# Designing a nanobody against an archaeal PIN domain protein

The target is a PIN domain-containing protein from Candidatus Woesearchaeota archaeon.

Target sequence: MNYFFDTYALIELIEGNEQYKKYFSETVITLRDNLAEMYYFLLKTYGEKKALFYCEKFSRIVVDFPLSAISKAMLFRYANKKKKLSYIDSFGYTYALEHDLAFVTGDRAFKGMKNVEIVR

Starting nanobody, numbered sequentially along the chain: EVQLVESGGGLVQPGGSLRLSCAASGRTISTYAMAWFRQAPGQEREFVAGISWSGGTTLYADSVRGRFTNSRDNSKNTLYLQMNSLRAEDTAVYYCAAYETVRDVLAVFEFLFDYWGQGTLVTVSS

Computed backbone of the complex, before any changes:
Amino acid sequence: MNYFFDTYALIELIEGNEQYKKYFSETVITLRDNLAEMYYFLLKTYGEKKALFYCEKFSRIVVDFPLSAISKAMLFRYANKKKKLSYIDSFGYTYALEHDLAFVTGDRAFKGMKNVEIVR
Amino acid sequence: EVQLVESGGGLVQPGGSLRLSCAASGRTISTYAMAWFRQAPGQEREFVAGISWSGGTTLYADSVRGRFTNSRDNSKNTLYLQMNSLRAEDTAVYYCAAYETVRDVLAVFEFLFDYWGQGTLVTVSS
């Protein structure tokens, strides 16, 4: 289990961004909340039927975010509040860090952080 | 409602060639990304080759690049894998797989694929 995809990464994969082809042979996971954000984007862009279609597929790689992990994620967000990190990216990043996964994102706010791959 | 049936497997000597076919039925595959996966005894199933619905994008596992060619003929509703310079490590059951996409793009994560054939055995042995 090597990579965590944030919402940006999930969408870019669906949209066919060739920078993501390096991940196709790798294990990828995400969180329920990332899936929810992806669903909303797809709903606006492609309509409900396509949003459900991709949501069902990506649900297969969703992992559980335990309640015990909330404090670490929110402390991280608070310590970095000037970067205006979303709640969801704070959950994803701290989950990835705890499990020794690379956090794949397009958000430059994560530049220089441990275990981050910025792919635009 | 898409059914996939592989054929063309068999016994071949190292250095030899085989051509696998995957006939699709039930629906046309013209909006489907298609791929070949393989599974050797005692191993996890692994990606071999993928192709977008138009054929405009192809991807290959590093272990087969330059030796295998994935192609499709949408008018015949069929996917092909030309396998050249076969090696003992290519011995596996080969599966054809498909999923419908919203665009002519290719991602080959196994979890995306909804339809799978029963597989065809390729044995490379002297």

All structures and binding effects here are computed rather than measured, so they may be mistaken.

## CDR2 and the CDR3 contacts around target Lys57

The first trial changes the nanobody's threonine 58 to isoleucine, at a CDR2 position with no lasting target contact. Predicted affinity is essentially unchanged. Isoleucine makes no steady contact either, and the starting design remains the parent sequence, the best so far on which each mutation is made.

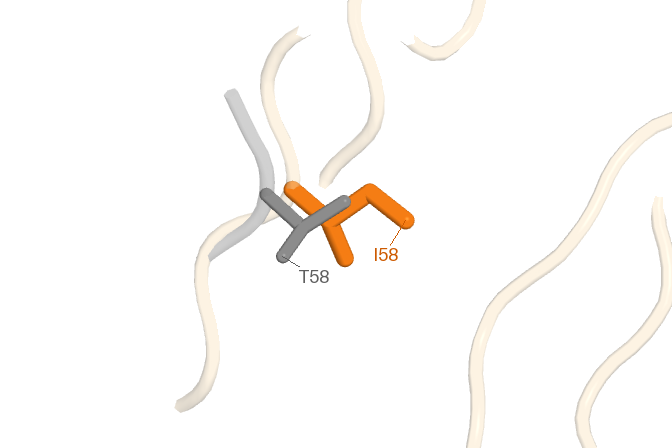
Threonine 58 to isoleucine, with the old side chain gray and the new one orange; target residues, blue in these close-ups, are too distant to appear. Each close-up shows one of several predicted models, with close polar atoms joined by dashes; the text counts only contacts that most of the models share.

Next comes leucine 112 to alanine in CDR3. The leucine lies against the target's Lys57 and Phe58, and its backbone hydrogen bonds to Lys57. The mutation is predicted to weaken binding greatly. The variant cannot be placed reliably on the target, perhaps because a methyl group leaves too much space unfilled.

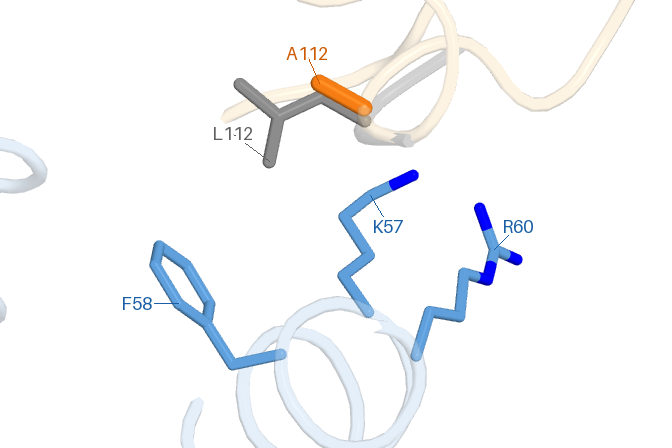
Leucine 112 to alanine, overlaid on the parent's pose, with target Lys57, Phe58 and Arg60.

Changing leucine 112 to glutamate puts a negative charge at the same site. This ranks far worse in the prediction, again with an uncertain binding mode. Pairing with target Lys57 might seem attractive, but a carboxylate is probably a poor neighbor for the Phe58 ring.

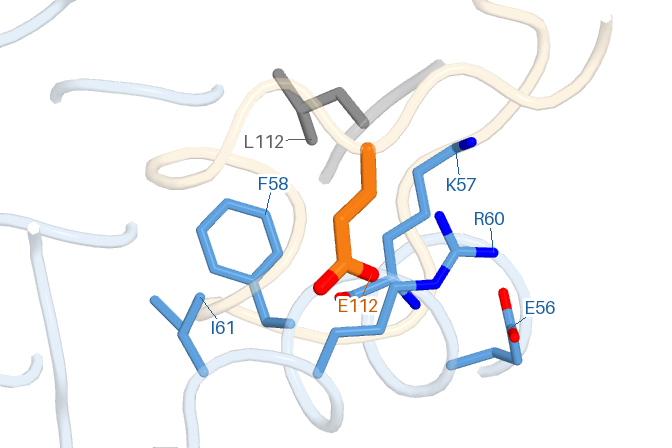
Leucine 112 to glutamate, overlaid on the parent's pose, with target Glu56, Lys57, Phe58, Arg60 and Ile61.

The adjacent Phe111 rests on target Lys57, Phe58, Arg60 and Ile61, with a backbone hydrogen bond to Arg60. Mutating phenylalanine 111 to arginine sharply decreases predicted affinity. No dependable pose emerges. The change likely sacrifices nonpolar packing while bringing a positive charge near two others.

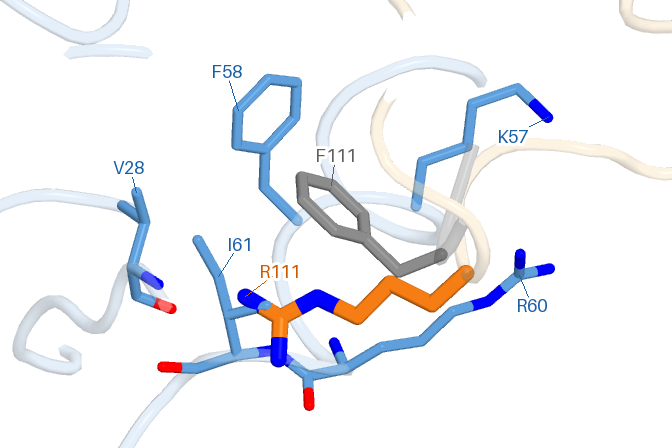
Phenylalanine 111 to arginine, overlaid on the parent's pose, with target Val28, Lys57, Phe58, Arg60 and Ile61.

## The surface around target Phe24

Back in CDR2, leucine 59 to isoleucine reshapes a side chain that touches target Lys21 and Phe24. The variant comes out about level in the prediction and is not kept. Isoleucine reaches only Phe24, while the nanobody's Tyr99 loses target Lys57 and its Ala107 loses Leu13. Those contacts seem individually dispensable.

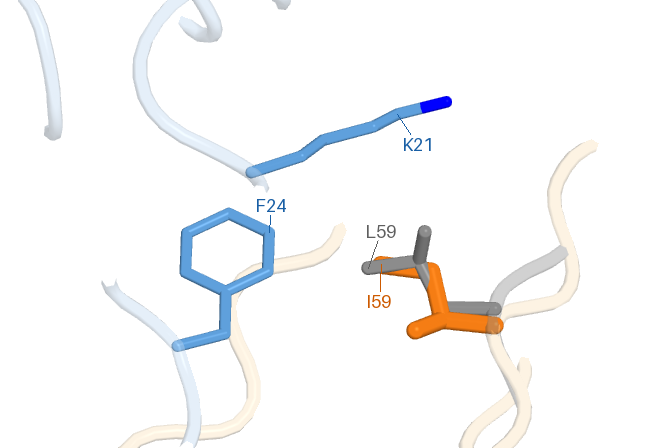
Leucine 59 to isoleucine, with target Lys21 and Phe24.

The same swap in CDR3, leucine 106 to isoleucine, alters a residue that only grazes target Phe24. It is predicted to weaken binding severely, and leaves the complex poorly defined. So slight a contact does not explain this. Possibly isoleucine, which branches closer to the backbone, disturbs the shape of the loop.

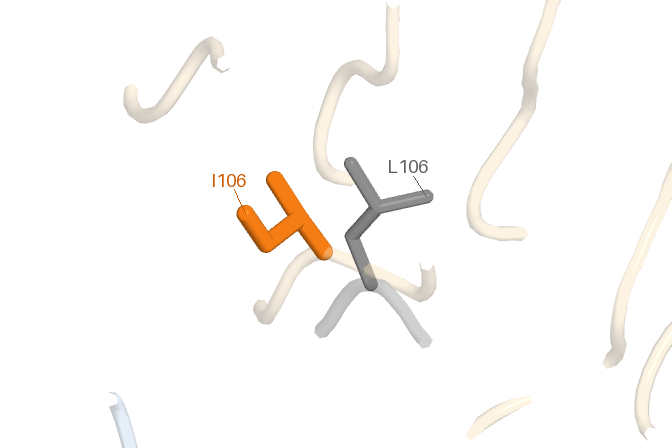
Leucine 106 to isoleucine, with no target residue near enough to draw.

Phenylalanine 109 to glutamate replaces a CDR3 ring nestled among target Phe5, Leu13, Tyr23, Phe24 and Val28. The variant scores far below the parent sequence in predicted binding. Its position on the target is unresolved, plausibly because this greasy patch cannot compensate a charge for the water it would shed.

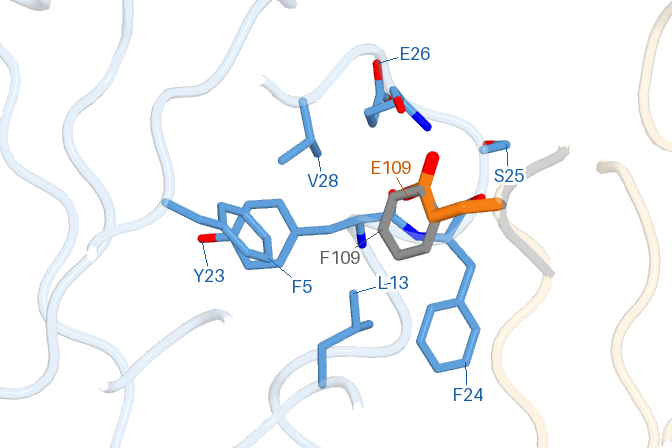
Phenylalanine 109 to glutamate, with target Phe5, Leu13, Tyr23, Phe24, Glu26 and Val28.

## CDR3 along the Phe53 to Ile61 stretch

Leucine 112 to isoleucine keeps the size and nonpolar character of the residue lying on target Lys57 and Phe58. Predicted affinity decreases steeply, and no convincing complex forms. With alanine, glutamate and isoleucine all faring badly, the position appears to need leucine's particular shape, whether for packing or for loop conformation.

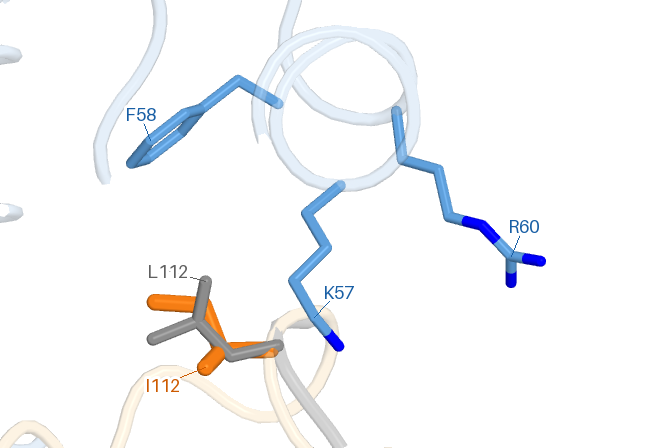
Leucine 112 to isoleucine, with target Lys57, Phe58 and Arg60.

Phenylalanine 111 to methionine offers a flexible, nonpolar chain in place of the ring that meets target Lys57, Phe58, Arg60 and Ile61. It comes out far behind in the prediction, without a trustworthy pose. Charge therefore need not be the whole story of the arginine variant: both replacements lack the flat, rigid ring that probably suits this surface.

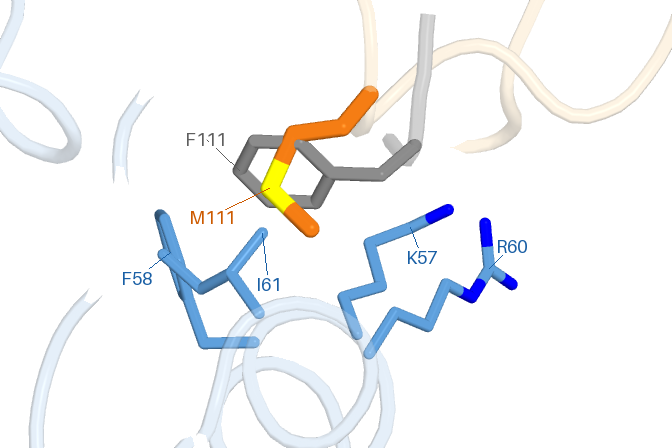
Phenylalanine 111 to methionine, with target Lys57, Phe58, Arg60 and Ile61.

The nanobody's Phe113 makes only glancing contact with target Arg60. Changing phenylalanine 113 to aspartate is predicted to weaken binding substantially, and the binding mode becomes uncertain. The target contacts offer little explanation, though the ring may support CDR3 from within the nanobody.

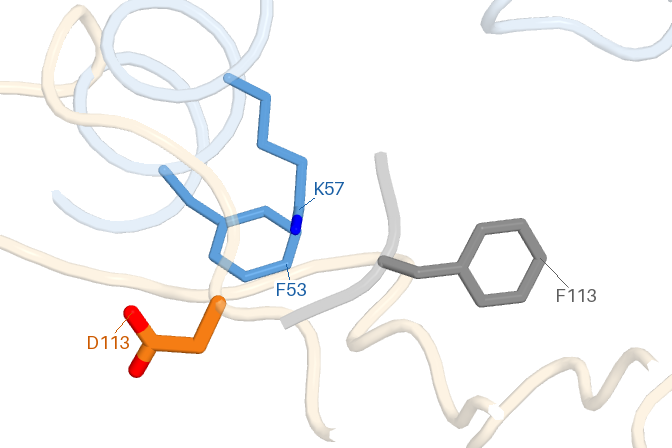
Phenylalanine 113 to aspartate, overlaid on the parent's pose, with target Phe53 and Lys57.

## The patch around target Leu13, Tyr23 and Val28

Phenylalanine 109 to glycine removes the side chain that sits among these residues, Phe5 and Phe24. This ranks far worse in the prediction, with no reliable placement. Glycine adds no charge, so the loss of the ring is the simplest reason shared with the glutamate variant, although extra backbone flexibility could contribute.

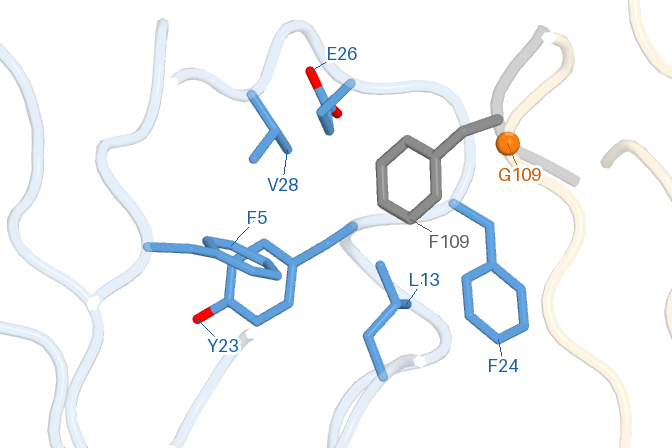
Phenylalanine 109 to glycine, with target Phe5, Leu13, Tyr23, Phe24, Glu26 and Val28.

## The ends of CDR3 and target Lys50, Phe53 and Tyr54

Aspartate 114 to alanine takes away the nanobody's salt bridges to target Lys57 and Arg60. Predicted affinity increases greatly, and this variant becomes the parent sequence.

Alanine only brushes target Phe53 and Lys57, but the contacts around it shift. The nanobody's Tyr99 trades Lys57 for Phe53, and its Val102 gains Ile14. The backbone hydrogen bonds from Phe111 and Leu112 disappear, and Arg27 in CDR1 comes near the like-charged target Lys49. One reading is that the aspartate held the loop in an arrangement less suited to nonpolar packing. Exposed salt bridges often contribute little, since water already satisfies both charges.

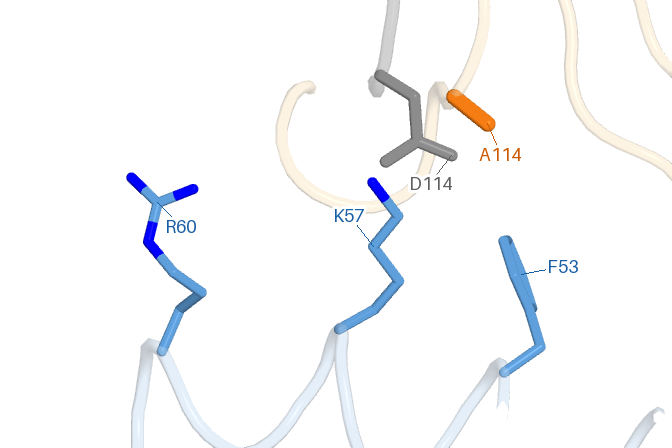
Aspartate 114 to alanine, with target Phe53, Lys57 and Arg60.

On this new parent sequence, threonine 101 to proline changes a residue in light contact with target Lys50 and Tyr54. The mutation is predicted to strengthen binding and is carried forward alongside Ala114. The backbones of both Pro101 and its neighbor Glu100 now hydrogen bond to target Lys50. Proline restricts backbone rotation, so it may hold the loop ready to accept these bonds.

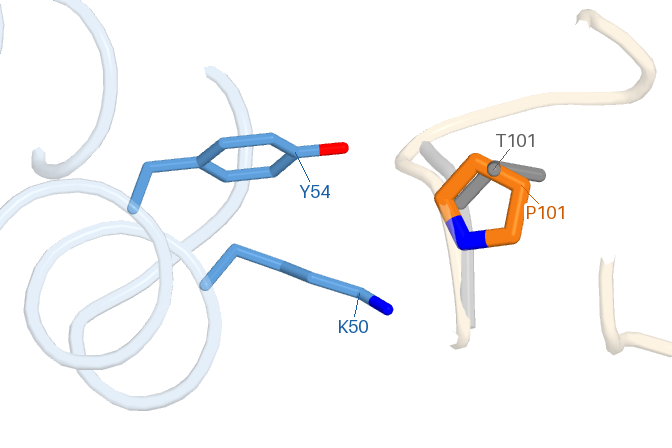
Threonine 101 to proline, with target Lys50 and Tyr54.

Alanine 114 to glutamine lengthens the side chain that skims target Phe53 and Lys57. Predicted affinity holds about steady, so alanine stays. Glutamine packs against Phe53, and the nanobody's Glu100 gains a salt bridge to Lys50, with no clear net benefit. Since both neutral residues do similarly, the earlier gain probably owes more to removing aspartate than to alanine's small size.

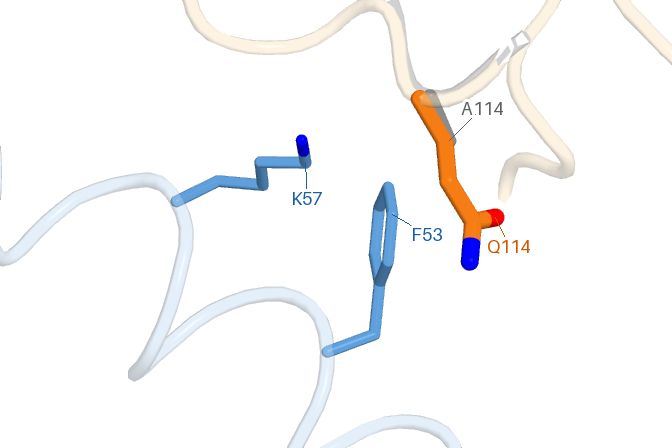
Alanine 114 to glutamine, with target Phe53 and Lys57.

Tyrosine 99 to phenylalanine removes the hydroxyl from the nanobody ring that now leans on target Phe53. The variant scores below the parent sequence in predicted binding. The Phe53 contact survives, so the contacts do not account for the drop. The hydroxyl may matter for solvation or for interactions within the nanobody.

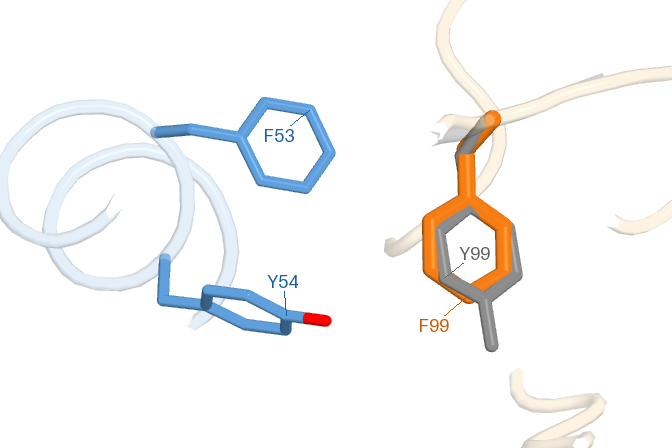
Tyrosine 99 to phenylalanine, with target Phe53 and Tyr54.

Tyrosine 99 to tryptophan instead enlarges the ring facing Phe53. It comes out far behind in the prediction. Tryptophan reaches both Phe53 and Tyr54, and the nanobody's Val102 gains a backbone hydrogen bond to Tyr54. However, packing is lost between Val102 and target Ile14, Val105 and Glu15, and Leu112 and Tyr54. Besides lacking the hydroxyl, the bulkier ring seems to displace other parts of the loop.

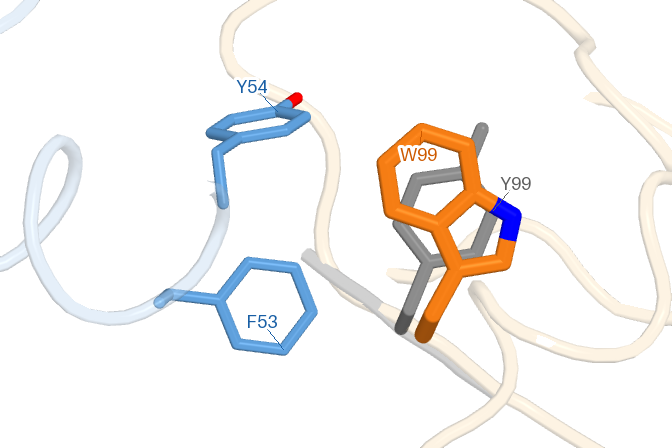
Tyrosine 99 to tryptophan, with target Phe53 and Tyr54.

## The middle of CDR3 and target Phe24

Alanine 107 to valine adds bulk to a nanobody residue resting on target Phe24. The variant ranks about the same in the prediction and is not adopted. Valine also reaches target Leu13, and the nanobody's Leu112 regains packing on Lys57. There appears to be room here, but little reward for filling it.

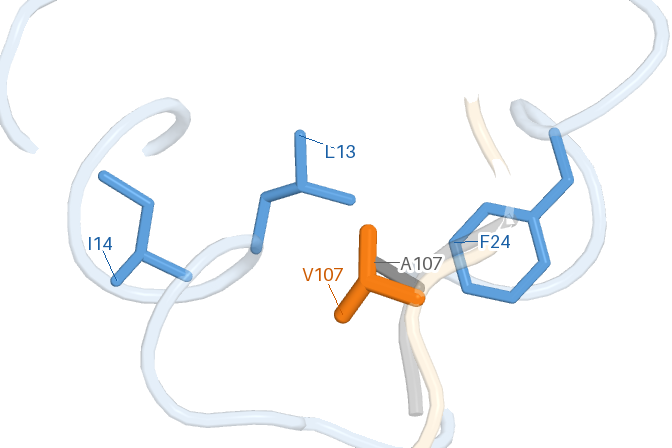
Alanine 107 to valine, with target Leu13, Ile14 and Phe24.

## What this target wants from a binder

The best design combines aspartate 114 to alanine with threonine 101 to proline. It ranks far better than the starting nanobody in predicted binding, and its interface is modelled with confidence.

Final sequence: EVQLVESGGGLVQPGGSLRLSCAASGRTISTYAMAWFRQAPGQEREFVAGISWSGGTTLYADSVRGRFTNSRDNSKNTLYLQMNSLRAEDTAVYYCAAYEPVRDVLAVFEFLFAYWGQGTLVTVSS

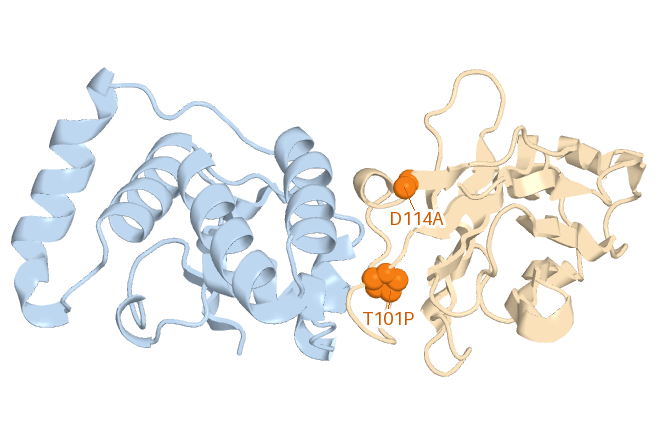
The final complex, with the target pale blue, the nanobody pale orange and the side chains that differ from the start as orange spheres.

The predictions favor a largely nonpolar CDR3 spread across the target's helices. They favor phenylalanine at 109 against target Leu13, Tyr23, Phe24 and Val28, phenylalanine at 111 against Lys57, Phe58 and Ile61, and leucine at 112 against Tyr54 and Phe58. Leu106 and Phe113 are also worth keeping, despite their slight target contact.

Toward the start of the loop, the preferred residues are tyrosine at 99, facing target Phe53, and proline at 101, whose backbone bonds to Lys50. Position 114 does better with neutral alanine or glutamine than with aspartate. The nanobody's Val102 packs among target Ile14, Tyr46, Lys50 and Tyr54, and its Arg103 pairs with Glu15, though neither is tested by mutation. Positions 58, 59 and 107 tolerate the modest changes tried.

The predictions argue against charged or much smaller residues at the nonpolar anchors, and against extra bulk at 99. They also warn against assuming that a similar side chain is safe, as isoleucine at 106 or 112 and methionine at 111 show. Even beside the target's Lys57 and Arg60, they favor well-fitted packing over an acidic partner.